# Mutating a nanobody against a small CPxCG-related zinc finger protein

The target was a small CPxCG-related zinc finger protein from Acrocarpospora: MAYADWLAIYDRSYEDPPSTNIAECPDCGARELRLAFVQDTWNPERGVPRFWCGSCLTGIFFCGFTMPENATVVSAAEIPNFRIISPDD

The starting binder was a nanobody (VHH): QVQLVESGGGLVQAGGSLRLSCAASGFTFSEASMAWYRQAPGKEREWVAAIDAPLGRTRYADSVKGRFTISRDNAKNTVYLQMNSLKPEDTAVYYCNVNVLDDPYTLLSYWGQGTQVTVSA

Backbone model:
Amino acid sequence: MAYADWLAIYDRSYEDPPSTNIAECPDCGARELRLAFVQDTWNPERGVPRFWCGSCLTGIFFCGFTMPENATVVSAAEIPNFRIISPDD
Amino acid sequence: QVQLVESGGGLVQAGGSLRLSCAASGFTFSEASMAWYRQAPGKEREWVAAIDAPLGRTRYADSVKGRFTISRDNAKNTVYLQMNSLKPEDTAVYYCNVNVLDDPYTLLSYWGQGTQVTVSA
Repeated sequence: MAYADWLAIYDRSYEDPPSTNIAECPDCGARELRLAFVQDTWNPERGVPRFWCGSCLTGIFFCGFTMPENATVVSAAEIPNFRIISPDD
Repeated sequence: QVQLVESGGGLVQAGGSLRLSCAASGFTFSEASMAWYRQAPGKEREWVAAIDAPLGRTRYADSVKGRFTISRDNAKNTVYLQMNSLKPEDTAVYYCNVNVLDDPYTLLSYWGQGTQVTVSA
């Protein structure tokens, strides 16, 4: 399923950030995947992940609490609007 | 309509164990990240542990690492905090917390009413 494919790549990108650079978008095949976090105001070591393709603007997001070391932290305004793949698709 | 109901608190001797439960409703549990916080008298509320969705990654405050374990049971919509090797400084009201997305850009935070944990010397 599309969501499961996105989630598997996110999991790898979280654990091994350099792998994000060579991973192909499950939707369009471009190597343009991005992983960034919007930092939590209650605990600055936690953030909400956003994971998307910069080429086709498709992605996933969810409520996360933990950020990896050396996470890319951005404001919500820096993240483009992207079409959301959901688990029910 | 988000509801969080903590249970499992009580009085325990130092070195003992307790398991806290937080029964959750009113949101899609498997997609939400949950946490435990605590507040001792005269102190600010502090984070204790978190479990992320959907992949279940866990994190702990340094003061509880190796002693506390957070877990979740998606079938029961319940998050747990197993507390081992309890110390008097763990005495606090423990709160369950959930963060849910109202939309892609808006995070809402909800809290339970808390359960008292008292650790006697």

Residues are numbered sequentially along each chain, not by an antibody scheme. All structures and binding outcomes here are predictions, with no affinity measurements behind them.

The site combined a target helix, bearing Leu7, Tyr10, Asp11, Tyr14 and Glu15, with neighboring loops, chiefly the stretch from Phe61 to Thr66. The nanobody's second complementarity-determining region (CDR2) spanned the helix and target Phe65 and Thr66. CDR1 met target Cys63 and Gly64, while CDR3 lay against target Val48, Phe61 and Cys63.

Each round mutated the parent sequence, meaning the best design so far, and was judged against it. Mutations were carried forward only when predicted binding improved.

## Round 1: N99D

Asn99 in CDR3 only grazed target Cys63 and Phe65. With aspartate there, the nanobody was predicted to bind more weakly and could not be placed reliably. The two side chains are similar in shape, so the cost may have come from partly burying a charge or losing a hydrogen bond donor.

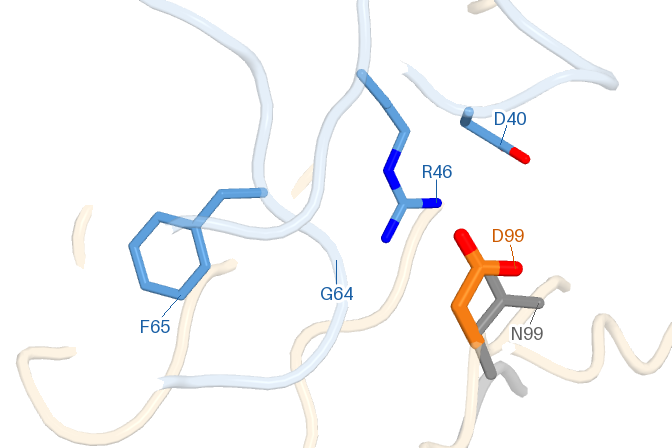
N99D is shown with the old side chain in gray, the new one in orange, and target Asp40, Arg46, Gly64 and Phe65 in blue. In every panel, a dashed line is a polar contact in that particular model; the text goes by what most predictions agree on, which may be fewer bonds.

## Round 2: S33A/N99Q

Ser33 in CDR1, which hydrogen-bonded to the backbone of target Cys63 and rested against Gly64, became alanine, while binder Asn99 became glutamine. Predicted binding was reduced, and no dependable complex emerged. Either the missing hydroxyl or the longer amide could have been responsible.

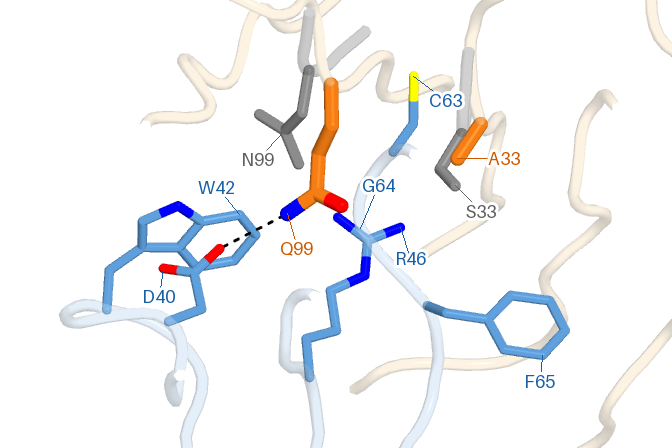
S33A/N99Q is shown near target Arg46, Cys63, Gly64 and Phe65.

## Round 3: D52E/L55V

In CDR2, Asp52 hydrogen-bonded to the backbone of target Phe65 and Thr66 and to the Thr66 side chain. Binder Leu55 lay against target Leu7, Tyr10 and Asp11. Lengthening the first to glutamate and shortening the second to valine was predicted to be damaging. The binding geometry became uncertain, perhaps because both sets of contacts depended on side-chain reach.

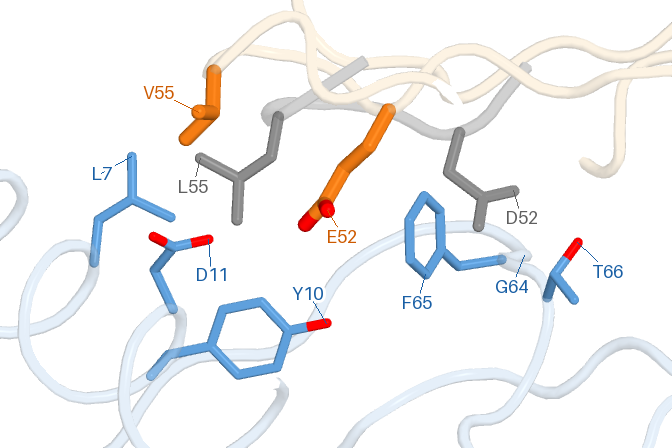
D52E/L55V appears with target Leu7, Tyr10, Asp11, Phe65 and Thr66.

## Round 4: R59K/V100T

Arg59 in CDR2 leaned on target Thr66, and Val100 in CDR3 just brushed target Cys63. With lysine and threonine in their places, the nanobody was predicted to bind more tightly, and it became the parent sequence.

Lys59 kept the Thr66 contact and added a salt bridge to target Glu45 and a hydrogen bond to its backbone. Thr100 remained marginal. Elsewhere, binder Asn99 settled against target Arg46, while binder Arg57 lost its packing against target Glu15. The new charge pair is a plausible source of the gain, although neither mutation was tested alone.

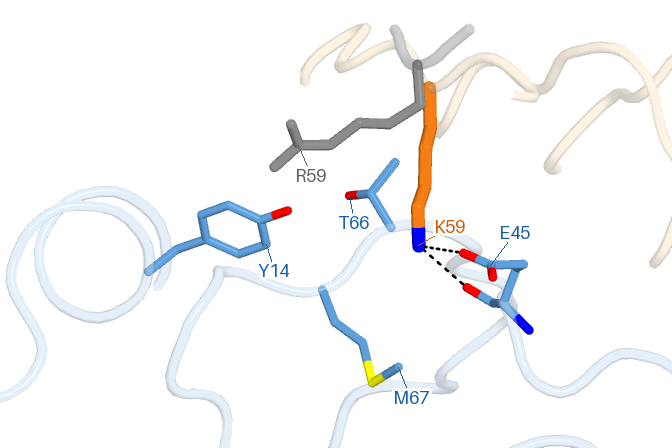
R59K is shown among target Tyr14, Glu45, Thr66 and Met67.

## Round 5: A50G

The methyl group of Ala50 in CDR2 touched target Phe65. Removing it reduced predicted binding. Gly50 made no lasting contact, and the binder lost both the Lys59 salt bridge and the Asn99 packing, although its Tyr37 gained a hydrogen bond to target Arg46. The methyl probably filled a small space beside the aromatic ring.

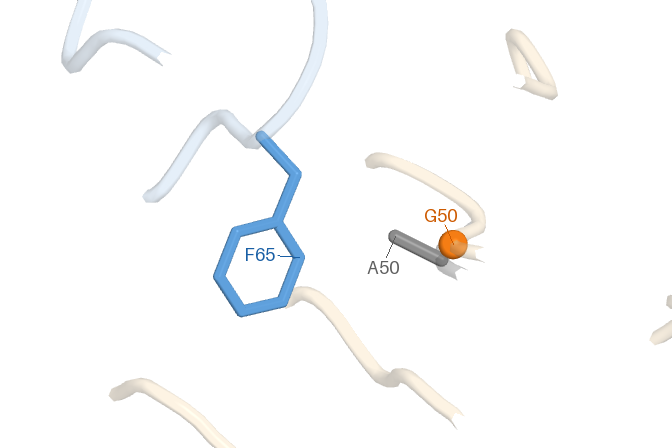
A50G is shown beside target Phe65.

## Round 6: L107D

Leu107 in CDR3 rested against target Cys63 in this parent. Aspartate was predicted to be damaging and left the complex poorly defined. Trading a nonpolar contact for a carboxylate, which is costly to remove from water, may explain the loss in this background.

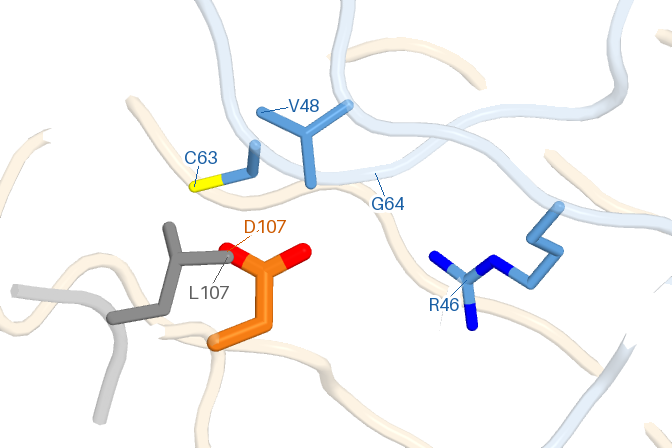
L107D appears with target Arg46, Val48, Cys63 and Gly64.

## Round 7: S33Y/T58N

Binder Ser33 now only skimmed target Cys63, Gly64 and Phe65, and Thr58 in CDR2 scarcely reached target Thr66. The variant with tyrosine and asparagine was predicted to bind much more weakly. It had no reliable placement. A ring at position 33 may have crowded the target loop, but T58N could also have contributed.

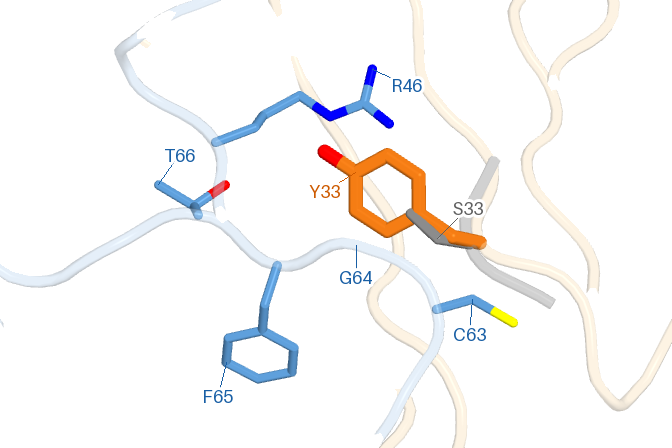
S33Y is shown with target Arg46 and Cys63 through Thr66.

## Round 8: D52E

Binder Asp52, hydrogen-bonded to target Phe65 and Thr66, was changed to glutamate on its own. Predicted binding was reduced, with no trustworthy arrangement of the partners. Since the charge was preserved, the extra methylene probably moved the carboxylate out of register with the target backbone.

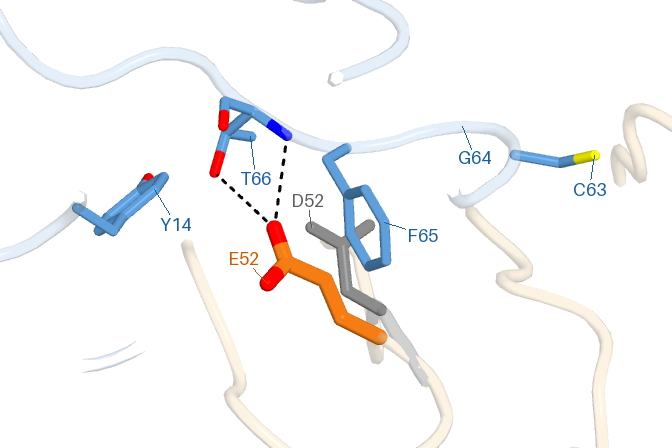
D52E appears beside target Tyr14 and Cys63 through Thr66.

## Round 9: E31F/S33L

Glu31 in CDR1 touched target Pro87 and sat near the like-charged Asp88. It became phenylalanine, while binder Ser33, at the edge of target Gly64, became leucine. The pair was predicted to be severely damaging, and new contacts could not be assigned. Any relief of repulsion was apparently outweighed, possibly by bulk at position 33.

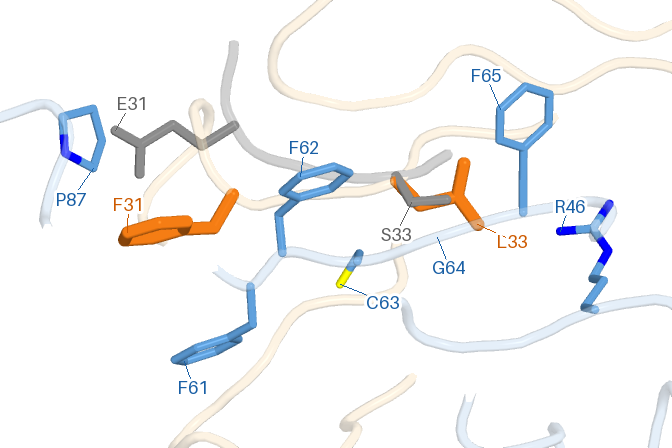
E31F/S33L is shown with target Phe61 through Phe65 and Pro87.

## Round 10: P54E

Pro54 in CDR2 nestled against target Leu7 and Phe62. Glutamate sharply reduced predicted binding and gave no credible complex. It likely put a charge on a hydrophobic patch while also removing proline's restraint on the loop.

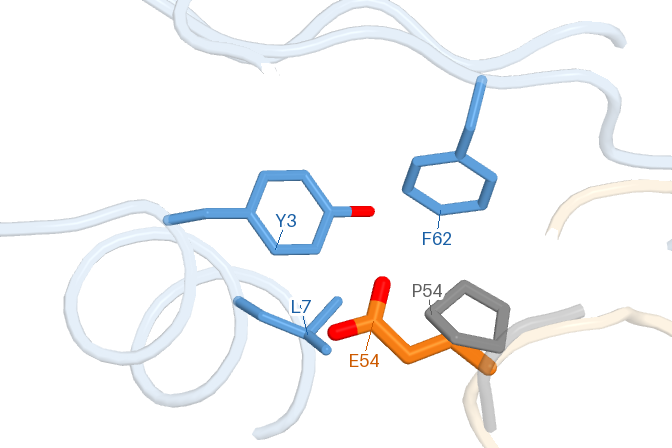
The P54E variant is overlaid on the parent's pose beside target Tyr3, Leu7 and Phe62.

## Round 11: S33N/L101H

The lightly engaged binder Ser33 became asparagine, and Leu101 in CDR3, which covered target Phe61 and Cys63, became histidine. This nanobody was predicted to bind far more weakly, and its position was unresolved. Crowding at 33 and greater polarity at 101 were both possible causes.

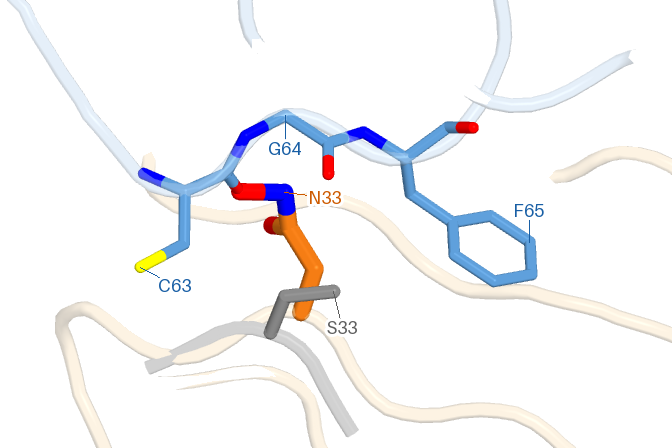
S33N is shown next to target Cys63, Gly64 and Phe65.

## Round 12: A50K/R57M

Binder Ala50 faced target Phe65, while Arg57 in CDR2 formed salt bridges with target Asp11 and Glu15 and lay against Tyr14. Introducing lysine and methionine greatly reduced predicted binding. No convincing complex remained. Lysine was probably too large for the space, and methionine could not pair with the acids.

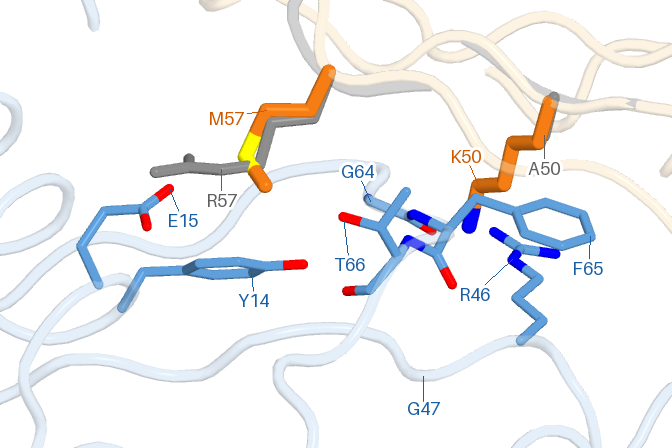
A50K/R57M is overlaid on the parent's pose near target Tyr14, Glu15 and Phe65.

## Round 13: L55V

Binder Leu55, in contact with target Leu7, Tyr10 and Asp11, was shortened to valine alone. The mutation was predicted to be highly damaging, leaving the orientation uncertain. Valine is also hydrophobic, but it branches closer to the backbone and presumably could not fit the helix as leucine did.

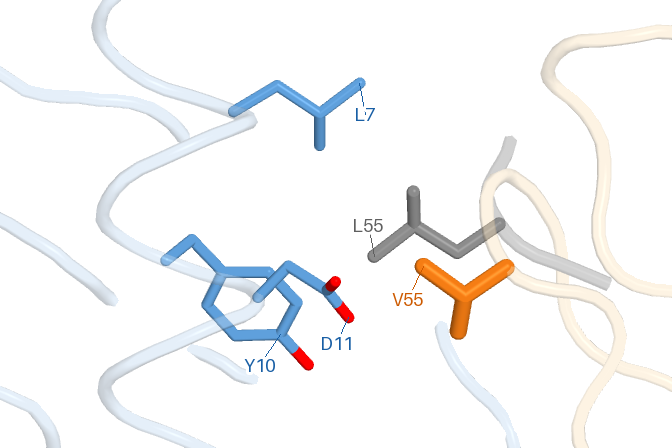
L55V is shown against target Leu7, Tyr10 and Asp11.

## Round 14: L55R/N99I

Binder Leu55, on the target helix, became arginine, and binder Asn99, now hydrogen-bonded to target Arg46, became isoleucine. Predicted binding was strongly reduced, with no dependable geometry. Although target Asp11 offered a possible partner for arginine, disrupted nonpolar packing or the lost hydrogen bond may have mattered more.

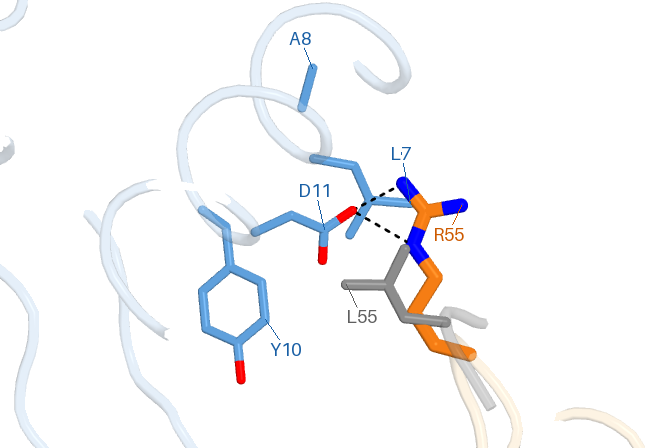
L55R appears with target Leu7, Ala8, Tyr10 and Asp11.

## Round 15: D52N

Binder Asp52, held against target Gly64, Phe65 and Thr66, was replaced by its neutral amide. The variant was predicted to bind much more weakly and could not be positioned with confidence. Asparagine swaps one acceptor oxygen for a donor group, which suggests that the hydrogen bond network needed a full carboxylate.

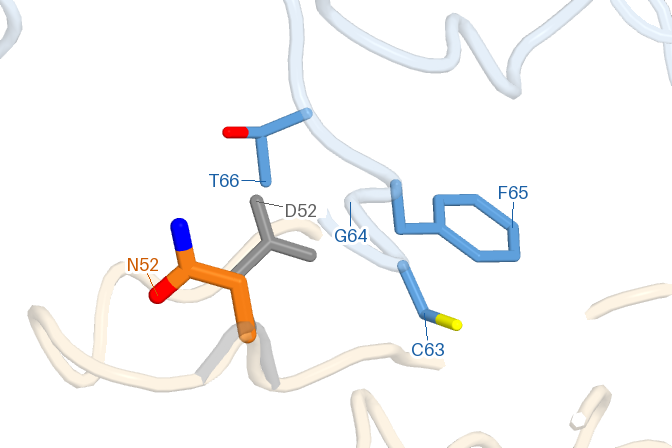
The D52N variant is superimposed on the parent's pose beside target Cys63 through Thr66.

## Round 16: R57E/P104M

Binder Arg57, paired with target Asp11 and Glu15, became glutamate. Pro104 in CDR3, then touching target Ile84, became methionine. Together they were predicted to be very damaging, and no clear interface formed. Repulsion from the acidic helix was a likely cause, though the charge reversal was not isolated.

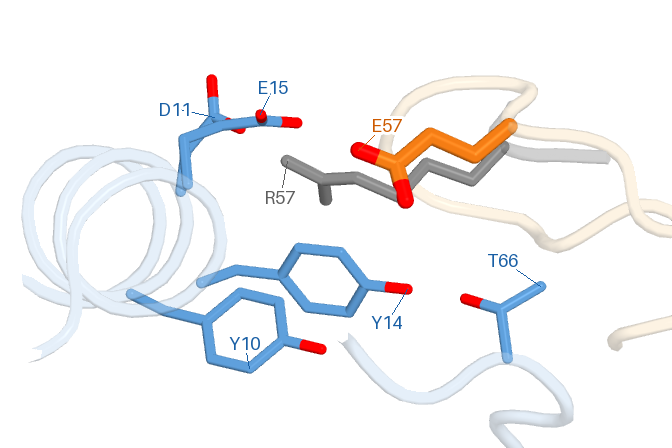
R57E is overlaid on the parent's pose near target Asp11, Tyr14 and Glu15.

## Round 17: P104E

Binder Pro104, resting on target Ile84, was changed to glutamate. Predicted binding improved, and the mutation joined the parent sequence. Glu104 had no persistent contact with the target, although binder Arg57 regained its packing against target Glu15. The local contacts did not explain the gain.

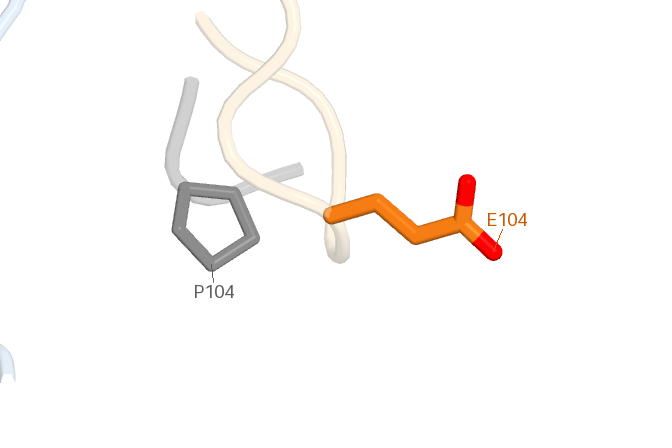
P104E is shown with the old binder laid onto the new pose and no target residue near enough to draw.

## Round 18: R57K/L101F

Binder Arg57 bridged target Asp11 and Glu15, and binder Leu101 touched target Phe61, Phe62 and Cys63. Lysine and phenylalanine were predicted to be tolerated, with binding about unchanged, so the parent sequence was retained.

Lys57 preserved both salt bridges but lacked arginine's hydrogen bond to the target Asp11 backbone. Phe101 additionally reached target Val48, while binder Leu107 lost contact with target Val48 and Cys63. Gains and losses may have cancelled.

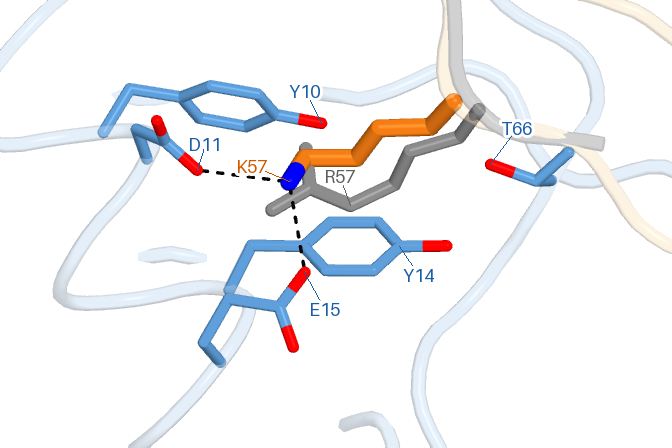
R57K appears with target Tyr10, Asp11, Tyr14 and Glu15.

## Round 19: L101Y/L107D

Binder Leu101, against target Phe61 through Cys63, became tyrosine, and binder Leu107, against target Val48 and Cys63, became aspartate. The combination was predicted to be advantageous and was kept.

Tyr101 contacted target Phe61 and Cys63. Asp107 formed a salt bridge with target Arg46, despite lying near the like-charged target Asp40. Because L107D alone had reduced predicted binding in round 6, Tyr101, the inherited Glu104 or both may have helped the aspartate find a partner. Tyrosine could also have supplied the gain itself.

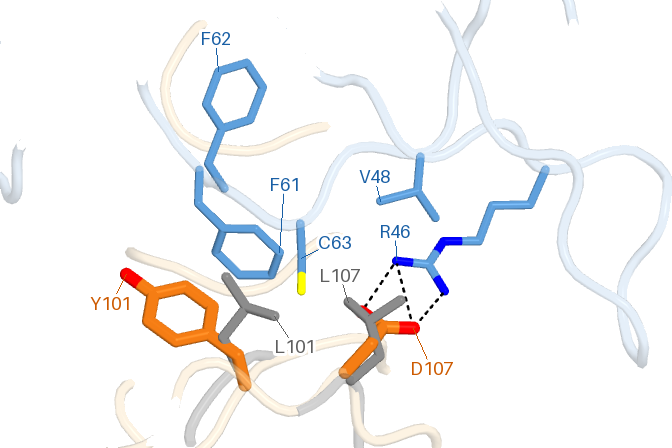
L101Y/L107D is shown with target Arg46, Val48, Phe61, Phe62 and Cys63.

## The resulting design: R59K/V100T/L101Y/P104E/L107D

The best design came from round 19: QVQLVESGGGLVQAGGSLRLSCAASGFTFSEASMAWYRQAPGKEREWVAAIDAPLGRTKYADSVKGRFTISRDNAKNTVYLQMNSLKPEDTAVYYCNVNTYDDEYTDLSYWGQGTQVTVSA

It was predicted to bind much more tightly than the starting nanobody, with moderate confidence in the modelled interface.

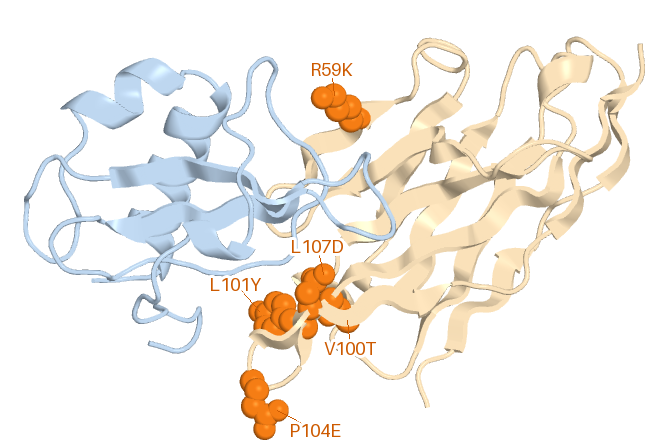
The whole final complex shows the target in pale blue, the binder in pale orange and the mutated side chains as orange spheres.

## What the predictions favored

CDR2 appeared to carry the interface. The predictions favored aspartate at binder position 52 for hydrogen bonds to target Phe65 and Thr66, alanine at 50 against target Phe65, and proline at 54 and leucine at 55 around target Leu7. A positive side chain at 57 suited target Asp11 and Glu15. Lysine at 59 was favored together with threonine at 100, although its salt bridge was absent from the final model.

In CDR3, they favored asparagine at 99 near target Arg46, leucine or a phenylalanine or tyrosine ring at 101 against target Phe61, and glutamate at 104 for reasons that remained unclear. Aspartate at 107 was favored only alongside Tyr101 and Glu104.

The predictions argued against even conservative changes at binder positions 52 and 55, glycine at 50, and an acid at 54 or 99. Replacing Ser33, especially with something larger, and removing the positive charge at 57 also looked unfavorable, though that evidence came only from paired mutations.